User: The target is a bacterial DUF1292 domain-containing protein, and the binder is a nanobody, numbered sequentially along its chain.

Target sequence: MPYRFEREARTPYSEVFIIEDEEGNEVGRVDIHFTPSVTYATLCVQDGMDEEAVQDLISQIDERLVMTTDPYREDFVVTVWKGREAGVYSDEDEETEEELDFEDTDNGHRR

Starting nanobody: QVQLVESGGGLVQAGGSLRLSCAASESLSSLIAVGWFRQAPGPEREFVATIFLRSGKEYYRNSVKGRFTISRDNAKNTVYLQMNNMKPEDTAVYYCAAETLDGDSYTVGYNYWGQGTQVTVSS

Predicted structure:
Amino acid sequence: MPYRFEREARTPYSEVFIIEDEEGNEVGRVDIHFTPSVTYATLCVQDGMDEEAVQDLISQIDERLVMTTDPYREDFVVTVWKGREAGVYSDEDEETEEELDFEDTDNGHRR
Amino acid sequence: QVQLVESGGGLVQAGGSLRLSCAASESLSSLIAVGWFRQAPGPEREFVATIFLRSGKEYYRNSVKGRFTISRDNAKNTVYLQMNNMKPEDTAVYYCAAETLDGDSYTVGYNYWGQGTQVTVSS
């Protein structure tokens, strides 16, 4: 199946995509860094994605996102992590993680 | 900037075959992918098949695997969908779509669409 990629960020030498399946479900994200010779990526995918699906996704990332930007890359090195997004933290956003309540427990004791 | 023109749709009996054509206004070498999507009565357009033009890799919806074959003719800037052993559930408007290199769009994927061609499979 062809994945859908939604660009979240772009610099002259890097891109970040959210990855969706054909039904629109988020299945992962990829952070891509273009260097003079090797393209590096960190790929985060849901725990349930099997190895064949991950390899297929890497192939699509390379062909659709990497080779389109740098067709002369010497290699594409992908580090894969499995899991889910724990939260999004922003300096100016009301959207804060349900963070741990940092209570001043027993630490409020001063002598 | 890419124009896509579908042809080859029509009426076919169950078990029969049709071949759809998608002629592109630009060289296929300037495209990342060409795919086919379909929309039956209902709200959602569904993926059918795609070919990635650099690698030649083909992808198919599970329900059409083994029955439909995507192919291309670079000299004619045309992509084909050969549909065999057709079933009533294949009845839909079929759309050709292309993914190109020329967008700074937030969404990467099929940027240009044809007008569609009706395919009807009678039982």
């Amino acid at each position: 199946m062809p994945y859908r990629f939604e660009r979240e960020a772009r610099t002259p030498y890097s891109e970040v995509f959210i990855i969706e399946d054909e039904e629109g479900n988020e299945v992962g994200r990829v952070d891509i860094h273009f260097t003079p010779s090797v393209t590096y990526a960190t790929l985060c995918v849901q725990d349930g994605m099997d190895e064949e699906a991950v390899q297929d996704l890497i192939s699509q990332i390379d062909e659709r996102l990497v080779m389109t930007t740098d067709p002369y890359r010497e290699d594409f090195v992908v580090t894969v992590w499995k899991g889910r997004e724990a939260g999004v933290y922003s300096d100016e956003d009301e959207e804060t993680e349900e963070e741990l309540d940092f209570e001043d427990t027993d630490n409020g004791h001063r002598r | 900037q890419v124009q896509l023109v579908e042809s080859g749709g029509g009426l076919v009996q169950a078990g029969g075959s049709l071949r759809l054509s998608c002629a592109a206004s630009e060289s296929l070498s300037s495209l990342i992918a060409v795919g086919w999507f379909r929309q039956a009565p209902g709200p959602e357009r569904e993926f059918v098949a795609t070919i990635f033009l650099r690698s030649g890799k083909e992808y198919y919806r599970n329900s059409v695997k083994g029955r439909f074959t995507i192919s291309r003719d670079n000299a004619k800037n045309t992509v084909y969908l050969q549909m065999n052993n057709m079933k009533p559930e294949d009845t839909a408007v079929y759309y050709c779509a292309a993914e190109t290199l020329d967008g700074d769009s937030y969404t990467v994927g099929y940027n240009y669409w044809g007008q569609g061609t009706q395919v009807t499979v009678s039982s």

Advisor: Every structure and outcome here is a prediction, with no binding measurements behind it.

User: The first step is G103P in the binder's CDR3, where glycine has no steady contact with the target. What happens?

Advisor: The predicted effect is positive, making this the current lead. P103 rests against target R10, and both it and binder D102 gain backbone hydrogen bonds to target R7. Proline probably stiffens the loop in a shape that suits this strand.

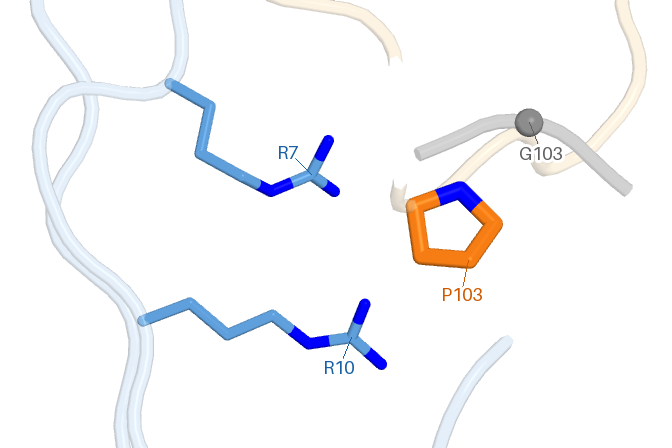
G103P near target R7 and R10, with the old binder overlaid on the new pose, the old residue gray, the new orange and the target's residues blue. Dashes in these pictures mark polar contacts in a single prediction; the text goes by what most predictions agree on, which may be fewer bonds.

User: What about R54P in CDR2? The arginine lies against target E63 and M67, with a backbone hydrogen bond to E63.

Advisor: The prediction is essentially unchanged, so the lead stays. P54 keeps only the packing on E63, while binder F52 picks up target Q60. The arginine appears dispensable.

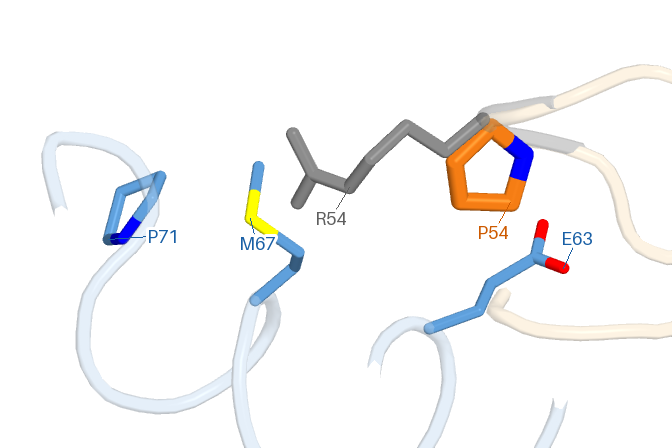
R54P with target E63, M67 and P71.

User: And K57G, also in CDR2? The lysine forms a salt bridge with target D56.

Advisor: Predicted affinity decreases, and K57 is kept. Glycine makes no lasting contact, and the backbone hydrogen bonds from binder R54 and D102 vanish too. Losing a positive charge beside an acidic helix is a likely cause, perhaps along with a floppier loop.

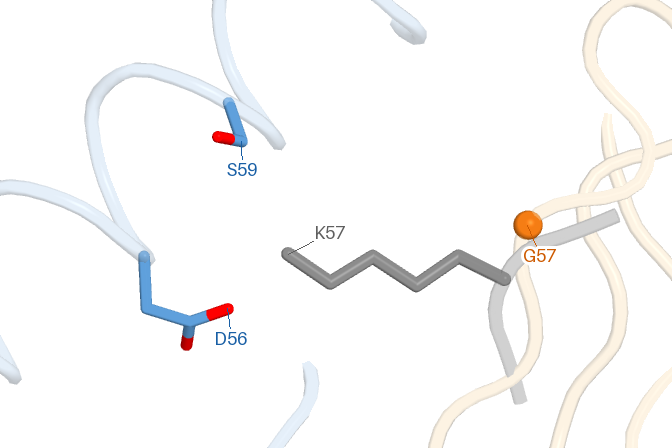
K57G with target D56 and S59.

User: How does F52T+Y110F fare? F52 in CDR2 sits on target E63 and R64, and Y110 in CDR3 grazes target P2.

Advisor: It comes out behind in the prediction and is dropped. F110 settles on P2, but T52 hardly reaches E63, and binder R54, S55 and Y59 each lose a hydrogen bond. The broad ring at 52 may brace CDR2 against the helix, though neither swap is tested alone.

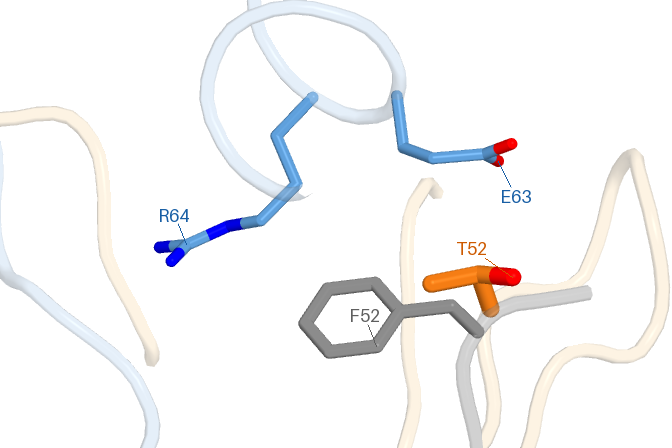
F52T with target E63 and R64.

User: Next is S105A in CDR3. The serine has a backbone hydrogen bond to target R7.

Advisor: This is a predicted gain, and A105 joins the lead. Alanine keeps the same bond, so the hydroxyl seems unnecessary. The contacts do not explain the improvement itself.

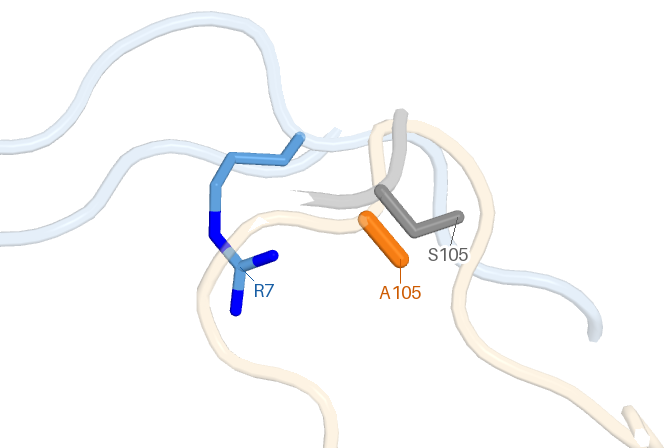
S105A with target R7.

User: What does Y110D do? In the current lead, the tyrosine rests on target P2.

Advisor: The variant is inferior by the score, so tyrosine stays. D110 forms a salt bridge with target R4 but leaves P2, and binder R54 loses its packing on the target helix. An exposed charge pair probably cannot replace nonpolar contact with the proline ring.

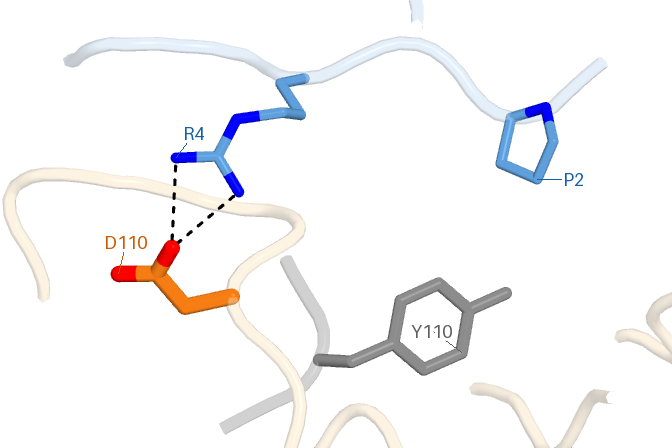
Y110D with target P2 and R4.

User: Consider P103E+A105S. P103 has backbone hydrogen bonds to target R7 and R10, and A105 has one to R7.

Advisor: The predicted effect is negative, and neither swap is kept. E103 makes a salt bridge with R10, but binder D104 loses its own, and the backbone bonds at both swapped positions disappear. The glutamate may merely take over its neighbor's partner while the loop loses its fit.

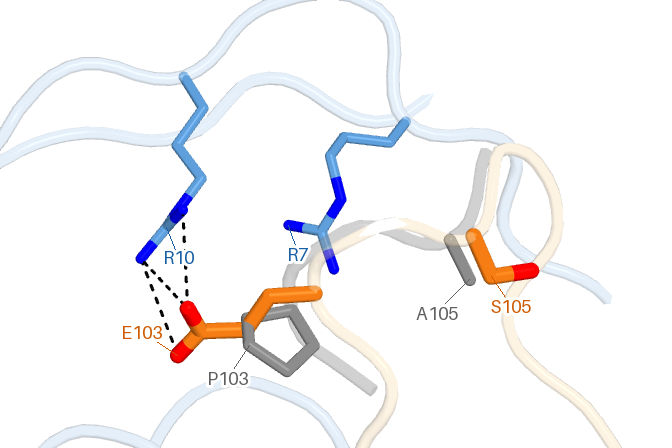
P103E+A105S with target R7 and R10.

User: What about R54G+L101P+Y106D? R54 contacts target E63 and M67, L101 in CDR3 leans on target T68, and Y106 pairs backbone to backbone with target R7.

Advisor: Predicted affinity increases, and all three enter the lead. G54 keeps the backbone hydrogen bond to E63, P101 only brushes T68, and D106 preserves the pairing with R7. Proline may stiffen CDR3, and aspartate may suit the arginine-rich strand, but no single swap can take the credit.

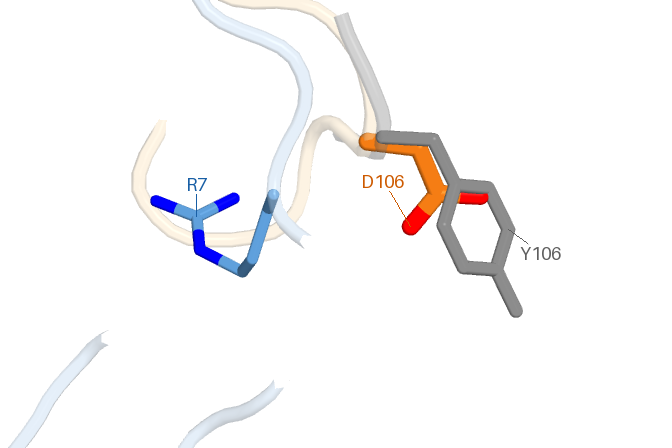
Y106D with target R7.

User: And E99Y in CDR3? The glutamate forms a salt bridge with target R64.

Advisor: That gives a large predicted loss, and E99 stays. The variant has no reliable modelled pose, so its contacts cannot be read. Removing the partner of R64 and forcing in a bulky ring plausibly disrupts the center of the interface.

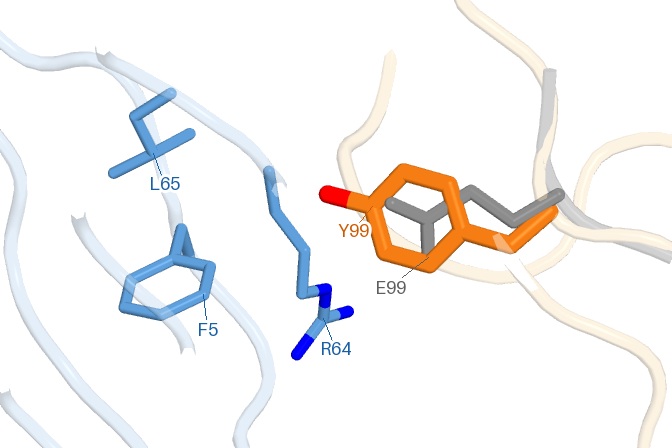
E99Y overlaid on the earlier design's pose, with target F5, R64 and L65.

User: What happens with D106G? The aspartate's main chain hydrogen-bonds to that of target R7.

Advisor: It comes out about level in the prediction, and the lead retains D106. Glycine makes the same pairing, which suggests that the backbone matters here and the negative charge adds little.

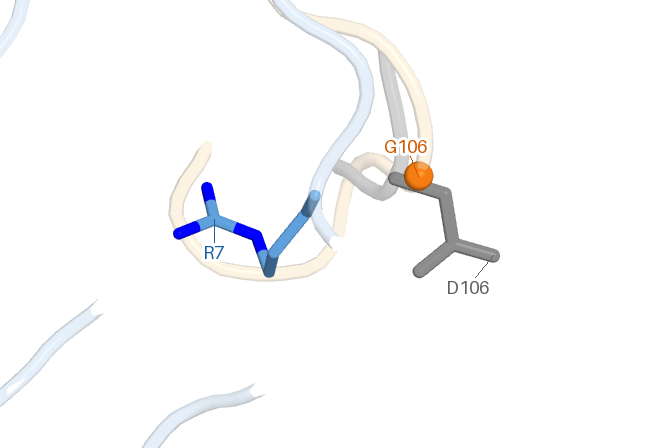
D106G with target R7.

User: How about D106N+T107P? D106 has that same pairing, while T107 lies on target R4 and E6 and hydrogen-bonds to E6.

Advisor: The pair is inferior by the score and is set aside. N106 still bonds to the backbone of R7, but the main-chain pairing is gone, and P107 keeps only R4. Since 106 tolerates glycine, proline is the likelier culprit: it lacks threonine's hydroxyl and may distort the paired strand.

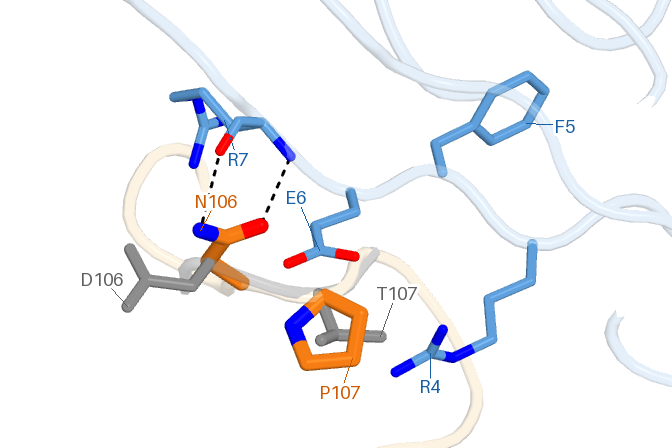
D106N+T107P with target R4, F5, E6 and R7.

User: Next is Y110L, replacing the tyrosine that sits against target P2.

Advisor: Leucine comes out ahead in the prediction and is carried forward. It still covers P2, and binder framework residue F47 gains contact with target M1, although binder I32 and G54 each lose a contact. A smaller nonpolar side chain may fit the target's N-terminus more comfortably.

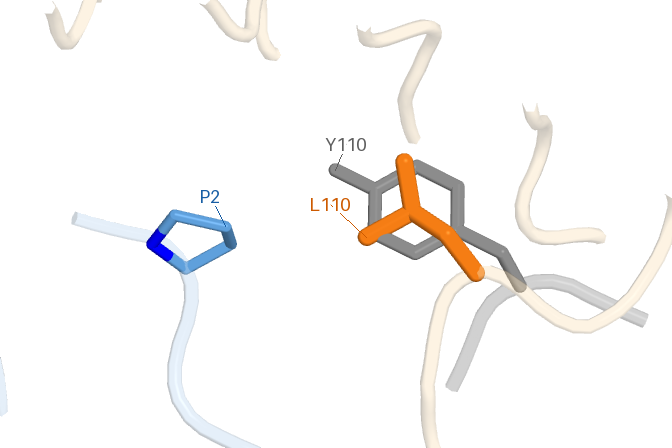
Y110L with target P2.

User: What about P101E+L110Y? P101 skims target T68, and L110 covers target P2.

Advisor: Predicted affinity decreases, so the lead stands. E101 and binder I32 now press on T68 and Y110 stays on P2, but binder F47 loses target M1. Undoing the favorable leucine swap could explain this, leaving the effect of E101 uncertain.

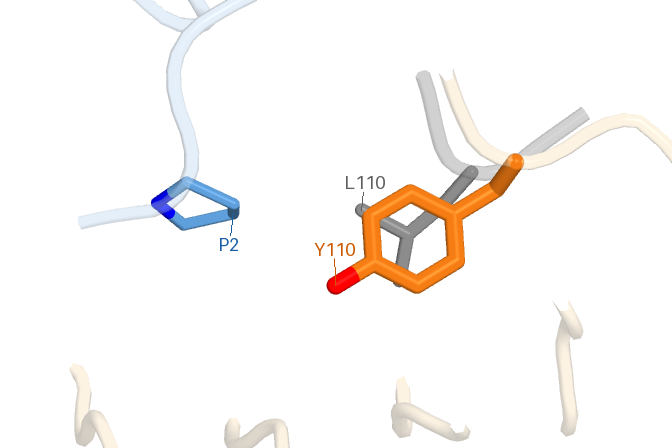
L110Y with target P2.

User: And S55L in CDR2? The serine hydrogen-bonds to target E63 through both backbone and side chain.

Advisor: The result is a predicted loss, and serine is retained. L55 makes neither bond and scarcely meets E63. Binder Y59 gains hydrogen bonds to target D56 and Q60, but these apparently cannot make up for placing a greasy side chain by the carboxylate.

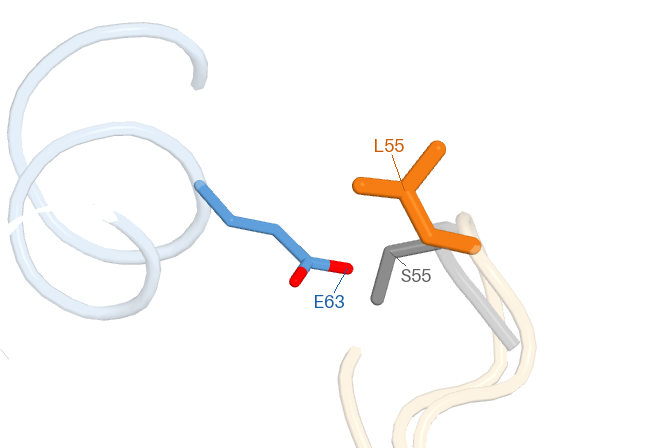
S55L with target E63.

User: How does I32H+Y59F+T107I do? I32 in CDR1 lightly touches target E63, R64 and T68, and Y59 in CDR2 rests on target D56. T107 contacts target R4 and hydrogen-bonds to E6.

Advisor: The predicted effect is negative, and all three are discarded. H32 packs against R64 and hydrogen-bonds to T68, while F59 touches target M1 and D56. However, I107 loses E6, and binder F52 loses target E63. Giving up the threonine's hydrogen bond may matter, as with T107P, but the swaps cannot be separated.

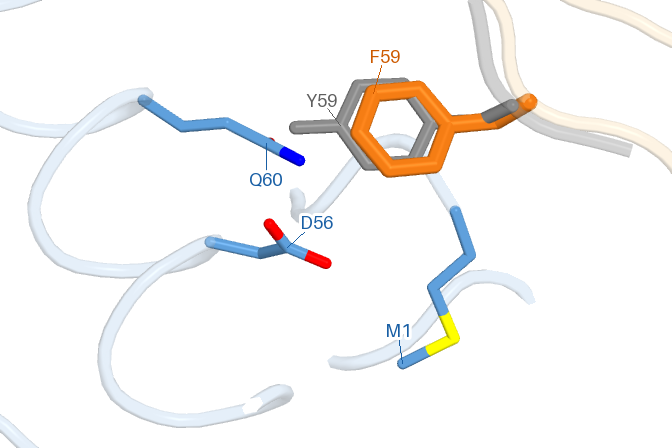
Y59F with target M1, D56 and Q60.

User: What does S55R do, in place of the serine that bonds to target E63?

Advisor: Predicted affinity holds roughly steady, so S55 remains. Unlike leucine, arginine keeps the backbone hydrogen bond to E63. It adds a salt bridge with target D62 but also approaches the positive charge of target R73, and these effects may cancel.

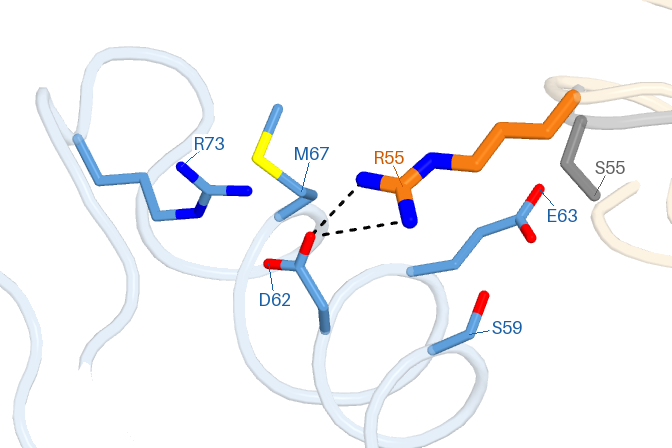
S55R with target S59, D62, E63, M67 and R73.

User: And E58I+G109D? E58 in CDR2 has no persistent target contact, and G109 in CDR3 just grazes target R64.

Advisor: This variant is superior by the score and becomes the lead. I58 still makes no steady contact, D109 lies against target R4, and binder E99 adds packing on R64. Aspartate may suit the nearby arginines, although it forms no salt bridge, and an indirect contribution from I58 remains possible.

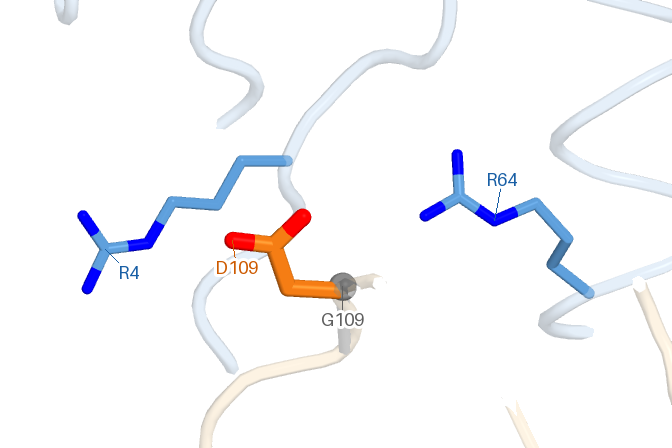
G109D with target R4 and R64.

User: Which design is best overall?

Advisor: The one carrying R54G+E58I+L101P+G103P+S105A+Y106D+G109D+Y110L. It comes out far ahead of the start in the prediction, with a confidently modelled interface.

Final nanobody: QVQLVESGGGLVQAGGSLRLSCAASESLSSLIAVGWFRQAPGPEREFVATIFLGSGKIYYRNSVKGRFTISRDNAKNTVYLQMNNMKPEDTAVYYCAAETPDPDADTVDLNYWGQGTQVTVSS

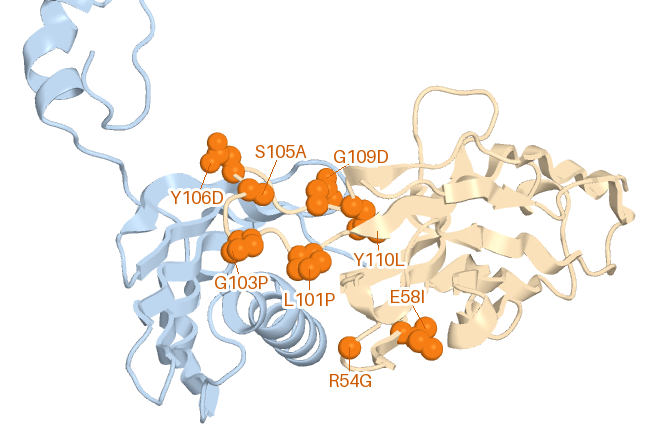
The final complex, with the target pale blue, the binder pale orange and side chains that differ from the start as orange spheres.

User: So what does this target want from a binder?

Advisor: The predictions favor a CDR3 that runs along the target strand from R4 to R10. Binder 106 and 108 pair through their backbones with target R7 and F5, with V108 also packing on target F5 and L65. Proline at 103 and alanine at 105 each help, D104 supplies a salt bridge to target R10, and threonine at 107 offers a hydroxyl to target E6.

On the target helix, the predictions favor glutamate at binder 99 facing R64, the clearest requirement. They also favor lysine at 57 near target D56 and S59, a polar residue at 55 that keeps the bond to target E63, and probably an aromatic ring at 52. At the target's M1 and P2, they prefer nonpolar cover from binder F47 and L110. Binder 54 and 106 tolerate quite different side chains.

The swaps to avoid are tyrosine at 99, glycine at 57, leucine at 55, aspartate at 110 and probably proline at 107. A new salt bridge brings no predicted gain here when it displaces an existing contact or comes with a like charge nearby.